The target was a bacterial restriction endonuclease.

Target sequence: MSGEDDLMMVFGLTQEIKDLNKQYWGRELGKCWERLVIEVCRQGCADFSPAIRDGKDELCDLVIGTDAIDTKYRIGSGDSGTLKKFRGHAERLKNRGYTPVLLILRTDSLPQAVNTCSVGGWRVLSGQDAFDYLSQTTGFDLQVWLQALRGLYLR

Starting minibinder sequence: MVTIKDVEDGLVEVVFEMNLGIIKAGLKKPNKEQRKKIAFQLQIDIMELEERLMEAEWRGDKKLAKIAKKLIKKYEKLLKEFE

Predicted structure:
Amino acid sequence: MSGEDDLMMVFGLTQEIKDLNKQYWGRELGKCWERLVIEVCRQGCADFSPAIRDGKDELCDLVIGTDAIDTKYRIGSGDSGTLKKFRGHAERLKNRGYTPVLLILRTDSLPQAVNTCSVGGWRVLSGQDAFDYLSQTTGFDLQVWLQALRGLYLR
Amino acid sequence: MVTIKDVEDGLVEVVFEMNLGIIKAGLKKPNKEQRKKIAFQLQIDIMELEERLMEAEWRGDKKLAKIAKKLIKKYEKLLKEFE
């Protein structure tokens, strides 16, 4: 799906501009998505905990109760090494009693990559499902908040 | 107890840093009209940050005040490039 998502709309980032440097914008939007999810959960959830680490490995981005949450903007063809790590991390998280949850902003990730994460043990929630999860878990409707910011920044 | 305001205040850094990055990266060789629009938008952004800073200082939120001050300096530096 090549449409503009809620993050792109907040900042006036058109699909045309994004396509001129897809790798750069994907990375920056990914950083933004991760920080938004962490902050919304940190502020909204009394049972928030920071990332679970296992030695040098960070197994997820944050924890809410027994949900171990990681984030991605989009999973594309360049993410194969990441997918292998995700499978190992899900097993280690489940062995510790957590439910691995993966929140993906885009709905146009590669279907095989999404399926690999799901088979590997992640509850994958994309687009609206990710925003619904955050609203239910935190009591803060991040999607509505982002939509209210639409067009307030660079035109 | 966490309020909607607390969540919005926590997102200030992330939103304004992303906006700054997009302005820096998204415009190469802007013409005179584009430069004026960018400068105007940056001035509006700085005014918003100054309002948040005054509110943070008034209520004693030192963390948010430090964040707002840092962002204002970054935005003012970029504004000089477009004036």

All structures and effects on binding described here were computed, not measured.

The first mutant, L11A+I22F+D45W, increased predicted affinity. On binder helix 1, A11 kept leucine's contact with target W145 but gave up L36 and E39, while F22 added target E28 to the F11 and W25 that isoleucine had reached. On helix 2, W45 lay against target Y153, which aspartate had only grazed. Aromatic rings plausibly suited these aromatic patches, though no single replacement could be credited. All three were carried forward as the running best.

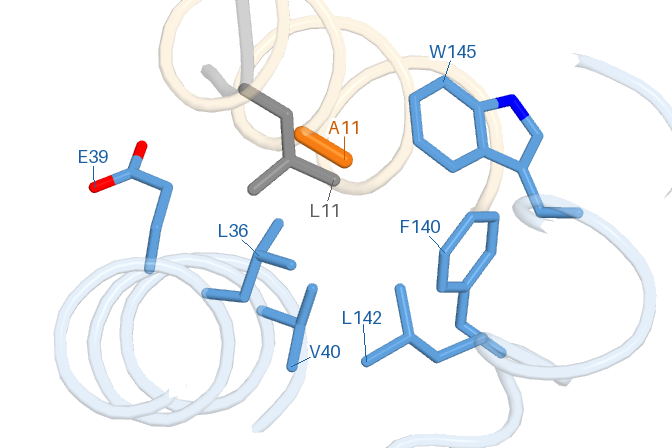
L11A near target L36, E39 and W145, with the old side chain in gray, the new one in orange and target residues in blue. The close-ups each come from a single predicted structure, whose polar contacts are dashed; the description keeps to bonds found in a majority of the models.

E8W+G10L+F22W was predicted to weaken binding greatly. No reliable complex emerged, leaving only the old contacts as clues. Binder E8 had rested against target F140 and hydrogen-bonded to W145, a bond that tryptophan could not accept. Leucine added bulk where binder G10 had skimmed target E39, and W22 may have been too large for the space beside target F11 and W25.

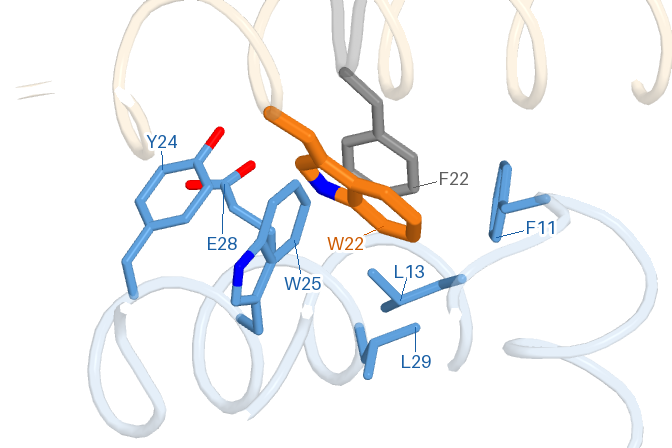
F22W with target F11, Y24, W25 and E28.

With A11F+F22L+I44M, predicted affinity fell sharply, and the binder could not be placed with confidence. A phenyl ring at position 11 may have crowded target W145, while leucine at 22 removed the ring that had met target F11, W25 and E28. Binder I44, on helix 2, had made no lasting contact with the target.

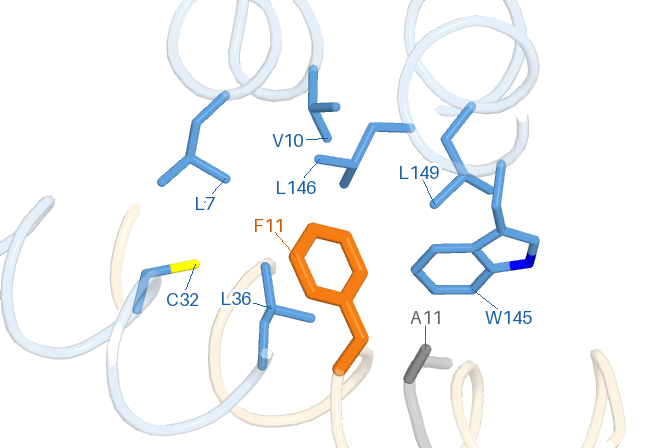
A11F among target C32, L36, W145 and L149.

V12I+R52A+K63I decreased predicted affinity. Binder I12 touched target W145 just as valine had. On helix 2, A52 lost arginine's faint contacts with target W145 and L149, and on helix 3, I63 lost lysine's hydrogen bond to target Q43. Losing these long polar side chains may have outweighed a new contact between binder Q41 and target L154.

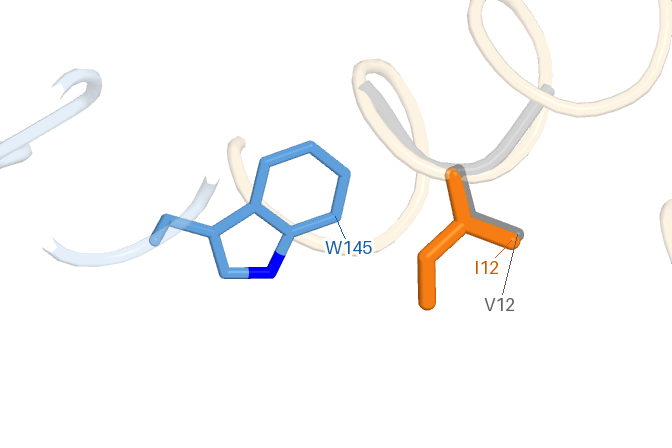
V12I beside target W145.

Predicted affinity was essentially unchanged by V2S+A25Q+K63L, so the running best stayed. In the binder's N-terminal loop, serine gave up valine's packing against target Q43 and G44. Binder Q25 met target Y24 as alanine had, and L63 dropped the hydrogen bond to target Q43. That bond therefore looked dispensable, and a weak explanation for the previous mutant's decline.

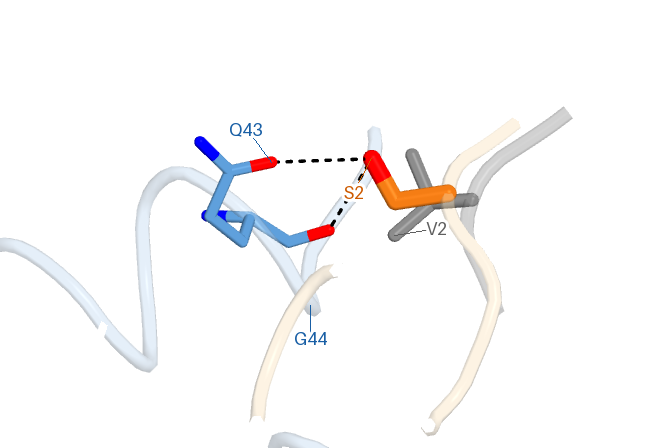
V2S next to target Q43 and G44.

D6R+V15A+F22V brought a large decrease in predicted affinity and gave no trustworthy bound structure. Binder V15 had nestled against target F11, W145 and L149, and F22 against target F11, W25 and E28. Shrinking both probably stripped too much nonpolar surface from helix 1. The charge reversal at position 6 affected a residue that had only brushed target Q43.

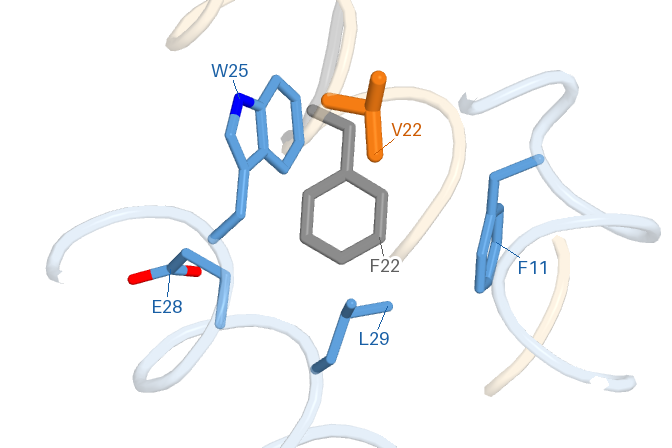
F22V overlaid on the earlier design's pose, with target F11, W25, E28 and L29.

The pair N19Y+W45Y was predicted to weaken binding severely, with no dependable placement on the target. Binder N19 had sat against target F11, where tyrosine may have been too bulky, and W45 had leaned on target Y153. Simply offering aromatic residues to an aromatic surface was evidently not enough.

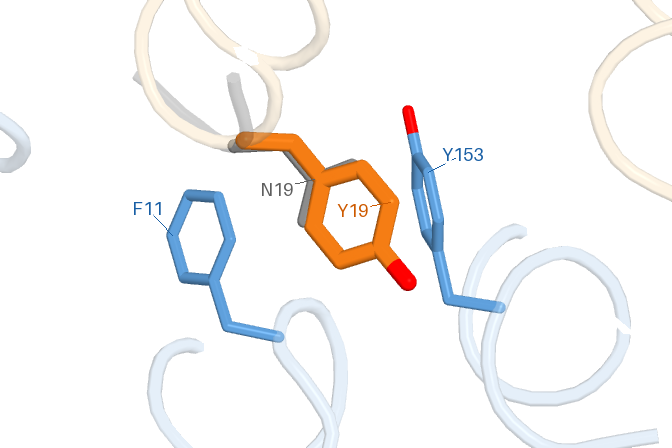
N19Y with target F11 and Y153.

For D6E+M18H+R52G, predicted affinity dropped steeply and the binding mode was unresolved. Binder M18 had lain across target F11, C32 and R35, a site that may have suited polar histidine poorly. Glycine at 52 could also have destabilized helix 2, besides removing slight contacts with target W145 and L149. D6E kept the negative charge near target Q43.

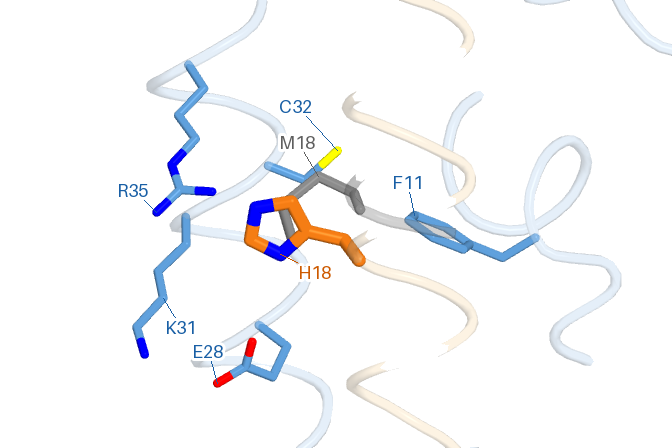
M18H among target F11, K31, C32 and R35.

V7G+V12T+Q41M greatly decreased predicted affinity, leaving no credible complex. Glycine deleted the binder side chain that had fitted against target V40, Q43 and F140, and probably made helix 1 less stable. Threonine introduced a hydroxyl where binder V12 had met target W145. Binder Q41 had been in only marginal contact with target Y153, so the lost valines seemed the likelier causes.

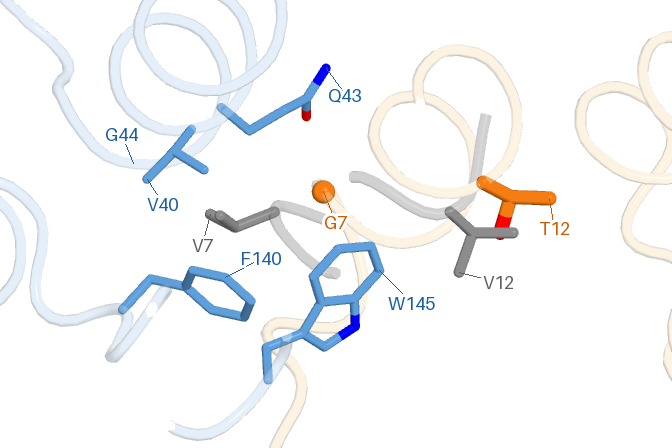
V7G and V12T with target V40, Q43, F140 and W145.

A large loss of predicted affinity followed V2Q+Q41L+R52V, and the binder's position became uncertain. The old contacts explained little. Binder V2 had touched target Q43 and G44 but had already been replaced in a neutral mutant, while Q41 and R52 had only skirted the target. An effect on helix 2 itself was possible, since valine favors helices less than arginine does.

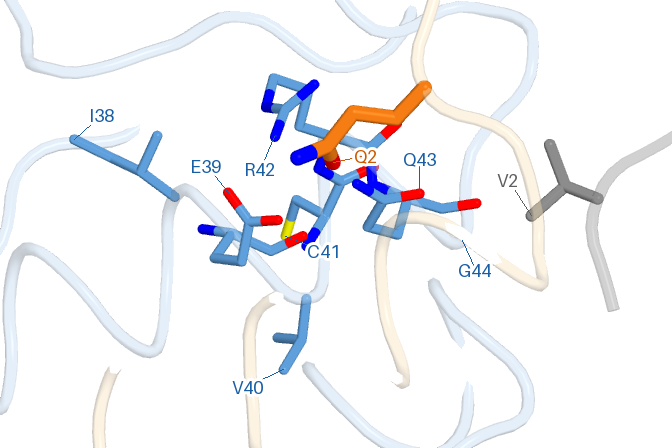
V2Q superimposed on the earlier design's pose, near target R42, Q43 and G44.

N19I+F22L+K63G was predicted to make binding much weaker, and no convincing arrangement of the two chains was found. Binder N19 and F22 had both contacted target F11, so a branched residue at 19 and the loss of the ring at 22 may have spoiled their shared fit. Glycine at 63 removed the side chain bonded to target Q43 and could have loosened helix 3.

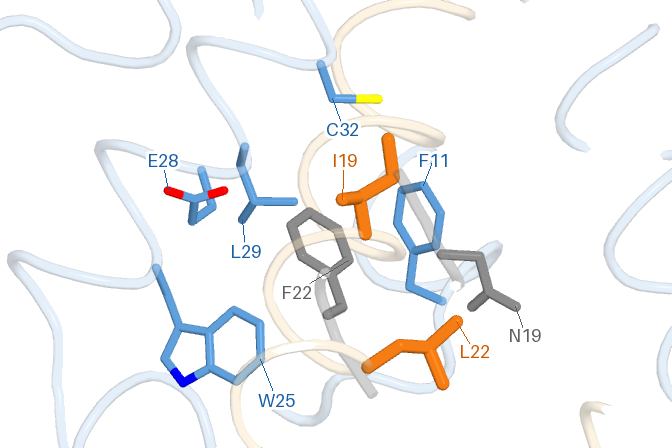
F22L and N19I laid onto the earlier design's pose, with target F11, W25 and E28.

Predicted affinity decreased with N19D+F22I+Q41I. Binder positions 19 and 22 both let go of target F11, although I22 still touched W25 and E28 and made a backbone hydrogen bond to Y24. Binder I41 reached target G12, V15 gained target L36 and W45 gained target F11, while K63 lost its bond to target Q43. The new contacts apparently did not make up for the lost ones.

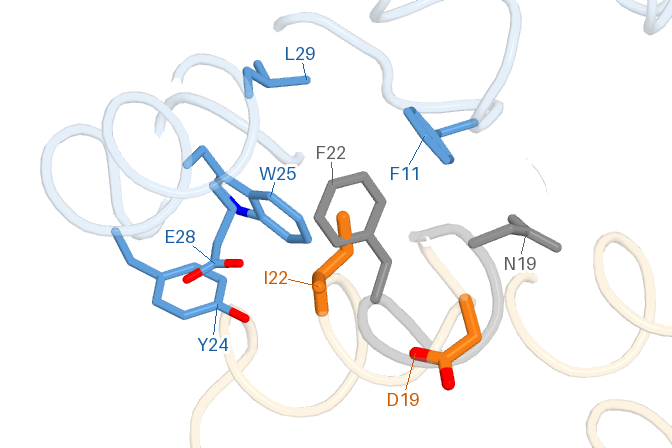
F22I and N19D beside target F11, Y24, W25 and E28.

M18V+N19D+W45L lowered predicted affinity drastically and produced no reliable model of the complex. Valine was probably too short to span target F11, C32 and R35 as binder M18 had, and aspartate put a charge next to the same F11 ring. Leucine also replaced the binder tryptophan that had rested on target Y153, with an effect that could not be separated from the others.

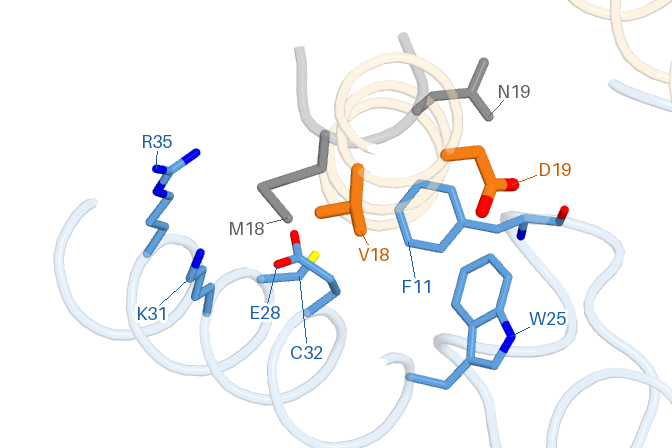
M18V and N19D overlaid on the earlier design's pose, near target F11, C32 and R35.

The mutant A11Y+V15I+E51L showed a steep decrease in predicted affinity, with its bound orientation left in doubt. Binder A11 and V15, one helical turn apart, had both faced target W145, and enlarging them together may have kept helix 1 from seating closely. Binder E51, on helix 2, had had no regular partner on the target.

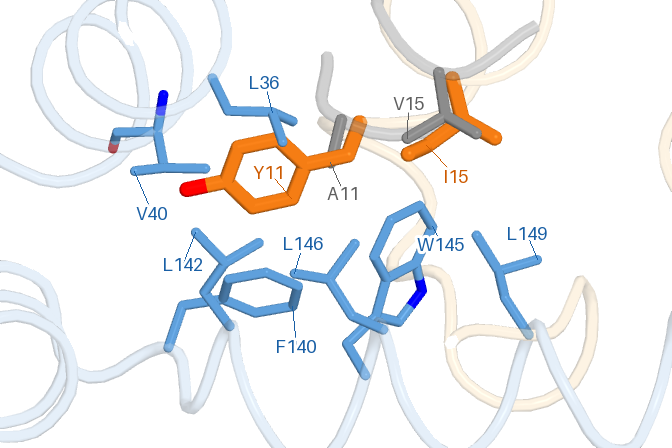
V15I and A11Y placed on the earlier design's pose, with target L36, F140, W145 and L149.

A11F+V15M+W45L was also predicted to weaken binding greatly, again without a well-defined complex. Every mutant with a ring at binder position 11 had now fared very poorly, which suggested limited room beside target W145. None had changed that position alone, however, and here the longer M15 near target F11 or the loss of tryptophan against target Y153 could have contributed.

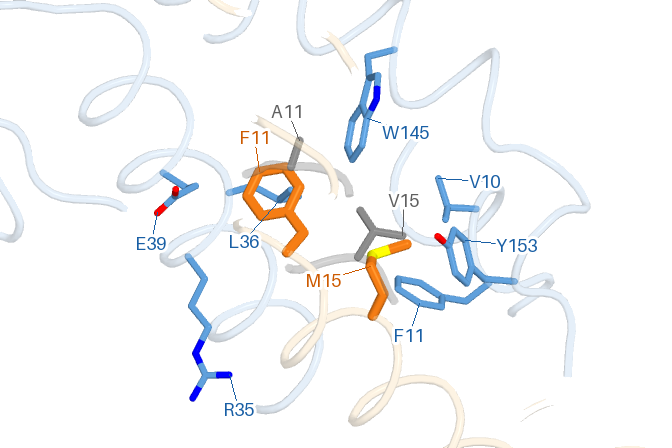
V15M and A11F among target F11, L36, E39 and W145.

V12F+W45I produced a large increase in predicted affinity and became the running best. Binder F12 contacted target W145, as valine had, but offered a broader aromatic surface to the indole. I45 no longer held target Y153, and binder E48 lost its contact with target L152, so these helix 2 contacts were apparently not essential. Better packing at position 12 was a plausible cause, though removing the bulky W45 may also have helped.

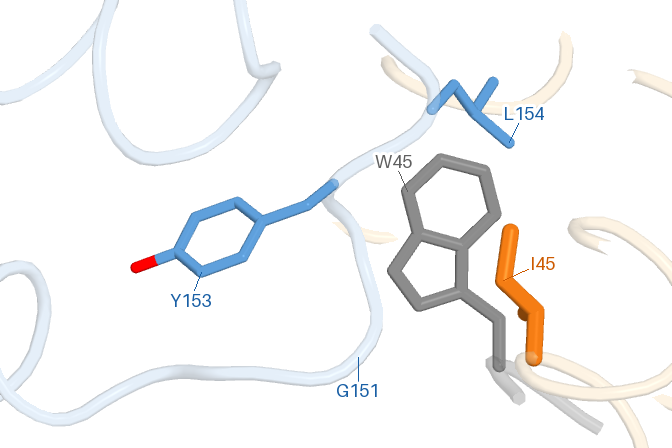
W45I near target G151, Y153 and L154.

V2T+M18F+I45D left predicted affinity about the same and was not kept. Binder T2 stayed against target Q43 and hydrogen-bonded to its backbone, but lost valine's contact with G44. F18 met the same target residues as methionine: F11, K31, C32 and R35. D45 brushed target L152, Y153 and R155, where isoleucine had had no stable contact, and binder Q41 gained target L152. The replacements were either individually neutral or offset one another.

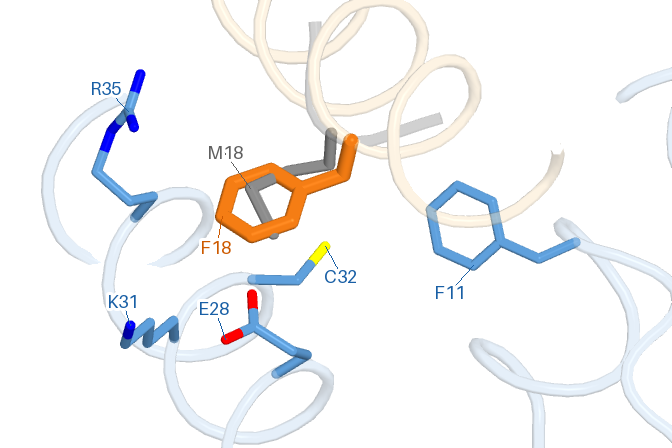
M18F with target F11, E28, K31, C32 and R35.

V2T+M18F+L64F was predicted to strengthen binding, and all three replacements passed into the running best. Binder T2 retained target Q43 and G44, and F18 retained target F11, K31, C32 and R35, perhaps filling that site more rigidly than methionine. Position 64, on helix 3, made no sustained target contact before or after, and binder V15 lost target L149, so the contacts did not explain the gain. The previous mutant had shared T2 and F18, which placed the difference between the two in F64, in keeping I45, or in both.

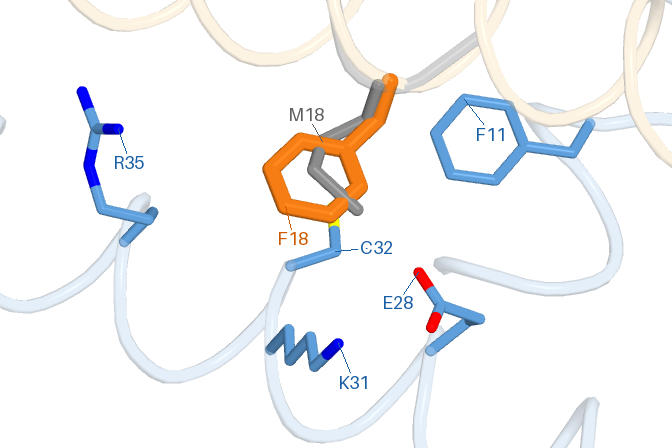
M18F beside target F11, K31, C32 and R35.

With I4V+N19D+I23Y, predicted affinity decreased sharply. Shortening binder I4 removed its packing against target G139 and F140, possibly freeing the start of helix 1. D19 still touched target F11 but set a charge against that nonpolar ring, and Y23 lost isoleucine's slight contact with target L154. None of these replacements was kept.

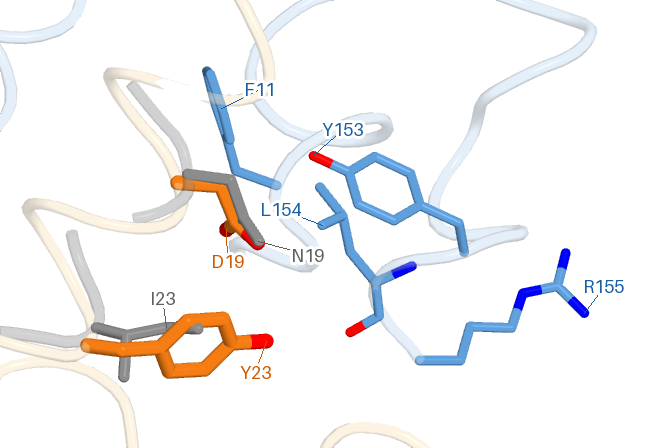
N19D and I23Y with target F11, Y153, L154 and R155.

The best design overall carried V2T+L11A+V12F+M18F+I22F+D45I+L64F relative to the start. Its predicted affinity was far higher than the starting binder's, and its interface was modelled with confidence.

Final sequence: MTTIKDVEDGAFEVVFEFNLGFIKAGLKKPNKEQRKKIAFQLQIIIMELEERLMEAEWRGDKKFAKIAKKLIKKYEKLLKEFE

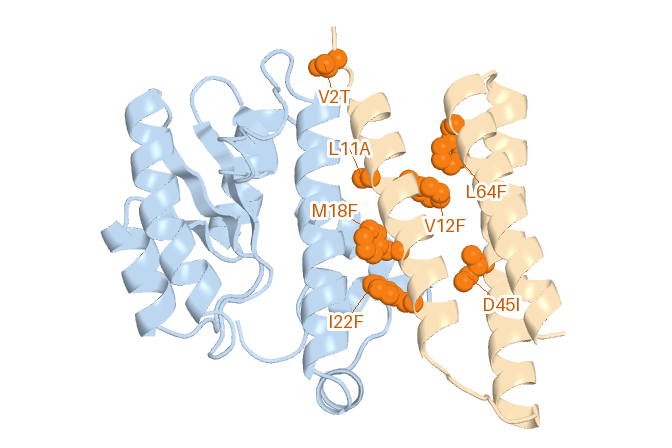
The whole final complex, with the target in pale blue, the binder in pale orange and side chains that differ from the start as orange spheres.

Against this target, the predictions favored a closely fitted, mostly nonpolar face on binder helix 1. At its start, I4 and V7 covered target F140, and E8 supplied a hydrogen-bond acceptor for target W145. Around that tryptophan, the preferred combination was a small A11, an aromatic F12 and a compact V15, with V14 alongside on target R35, L36 and E39. Farther on, target F11 was best served by phenylalanine or methionine at binder position 18, neutral asparagine at 19 and phenylalanine at 22, which also reached target W25. The edges were more permissive: binder position 2 accommodated valine, serine or threonine, and position 45 needed no target contact, although Q41 on the same helix ended up hydrogen-bonded to the backbone of target Y153.

The predictions disfavored rings at binder position 11, tryptophan at 8, smaller side chains at 4, 7 or 15, histidine or valine at 18, aspartate or bulkier residues at 19, departures from phenylalanine at 22, and new glycines within helices. Because replacements always came in groups, these preferences were inferences, best supported at positions 11, 19 and 22, where the pattern recurred.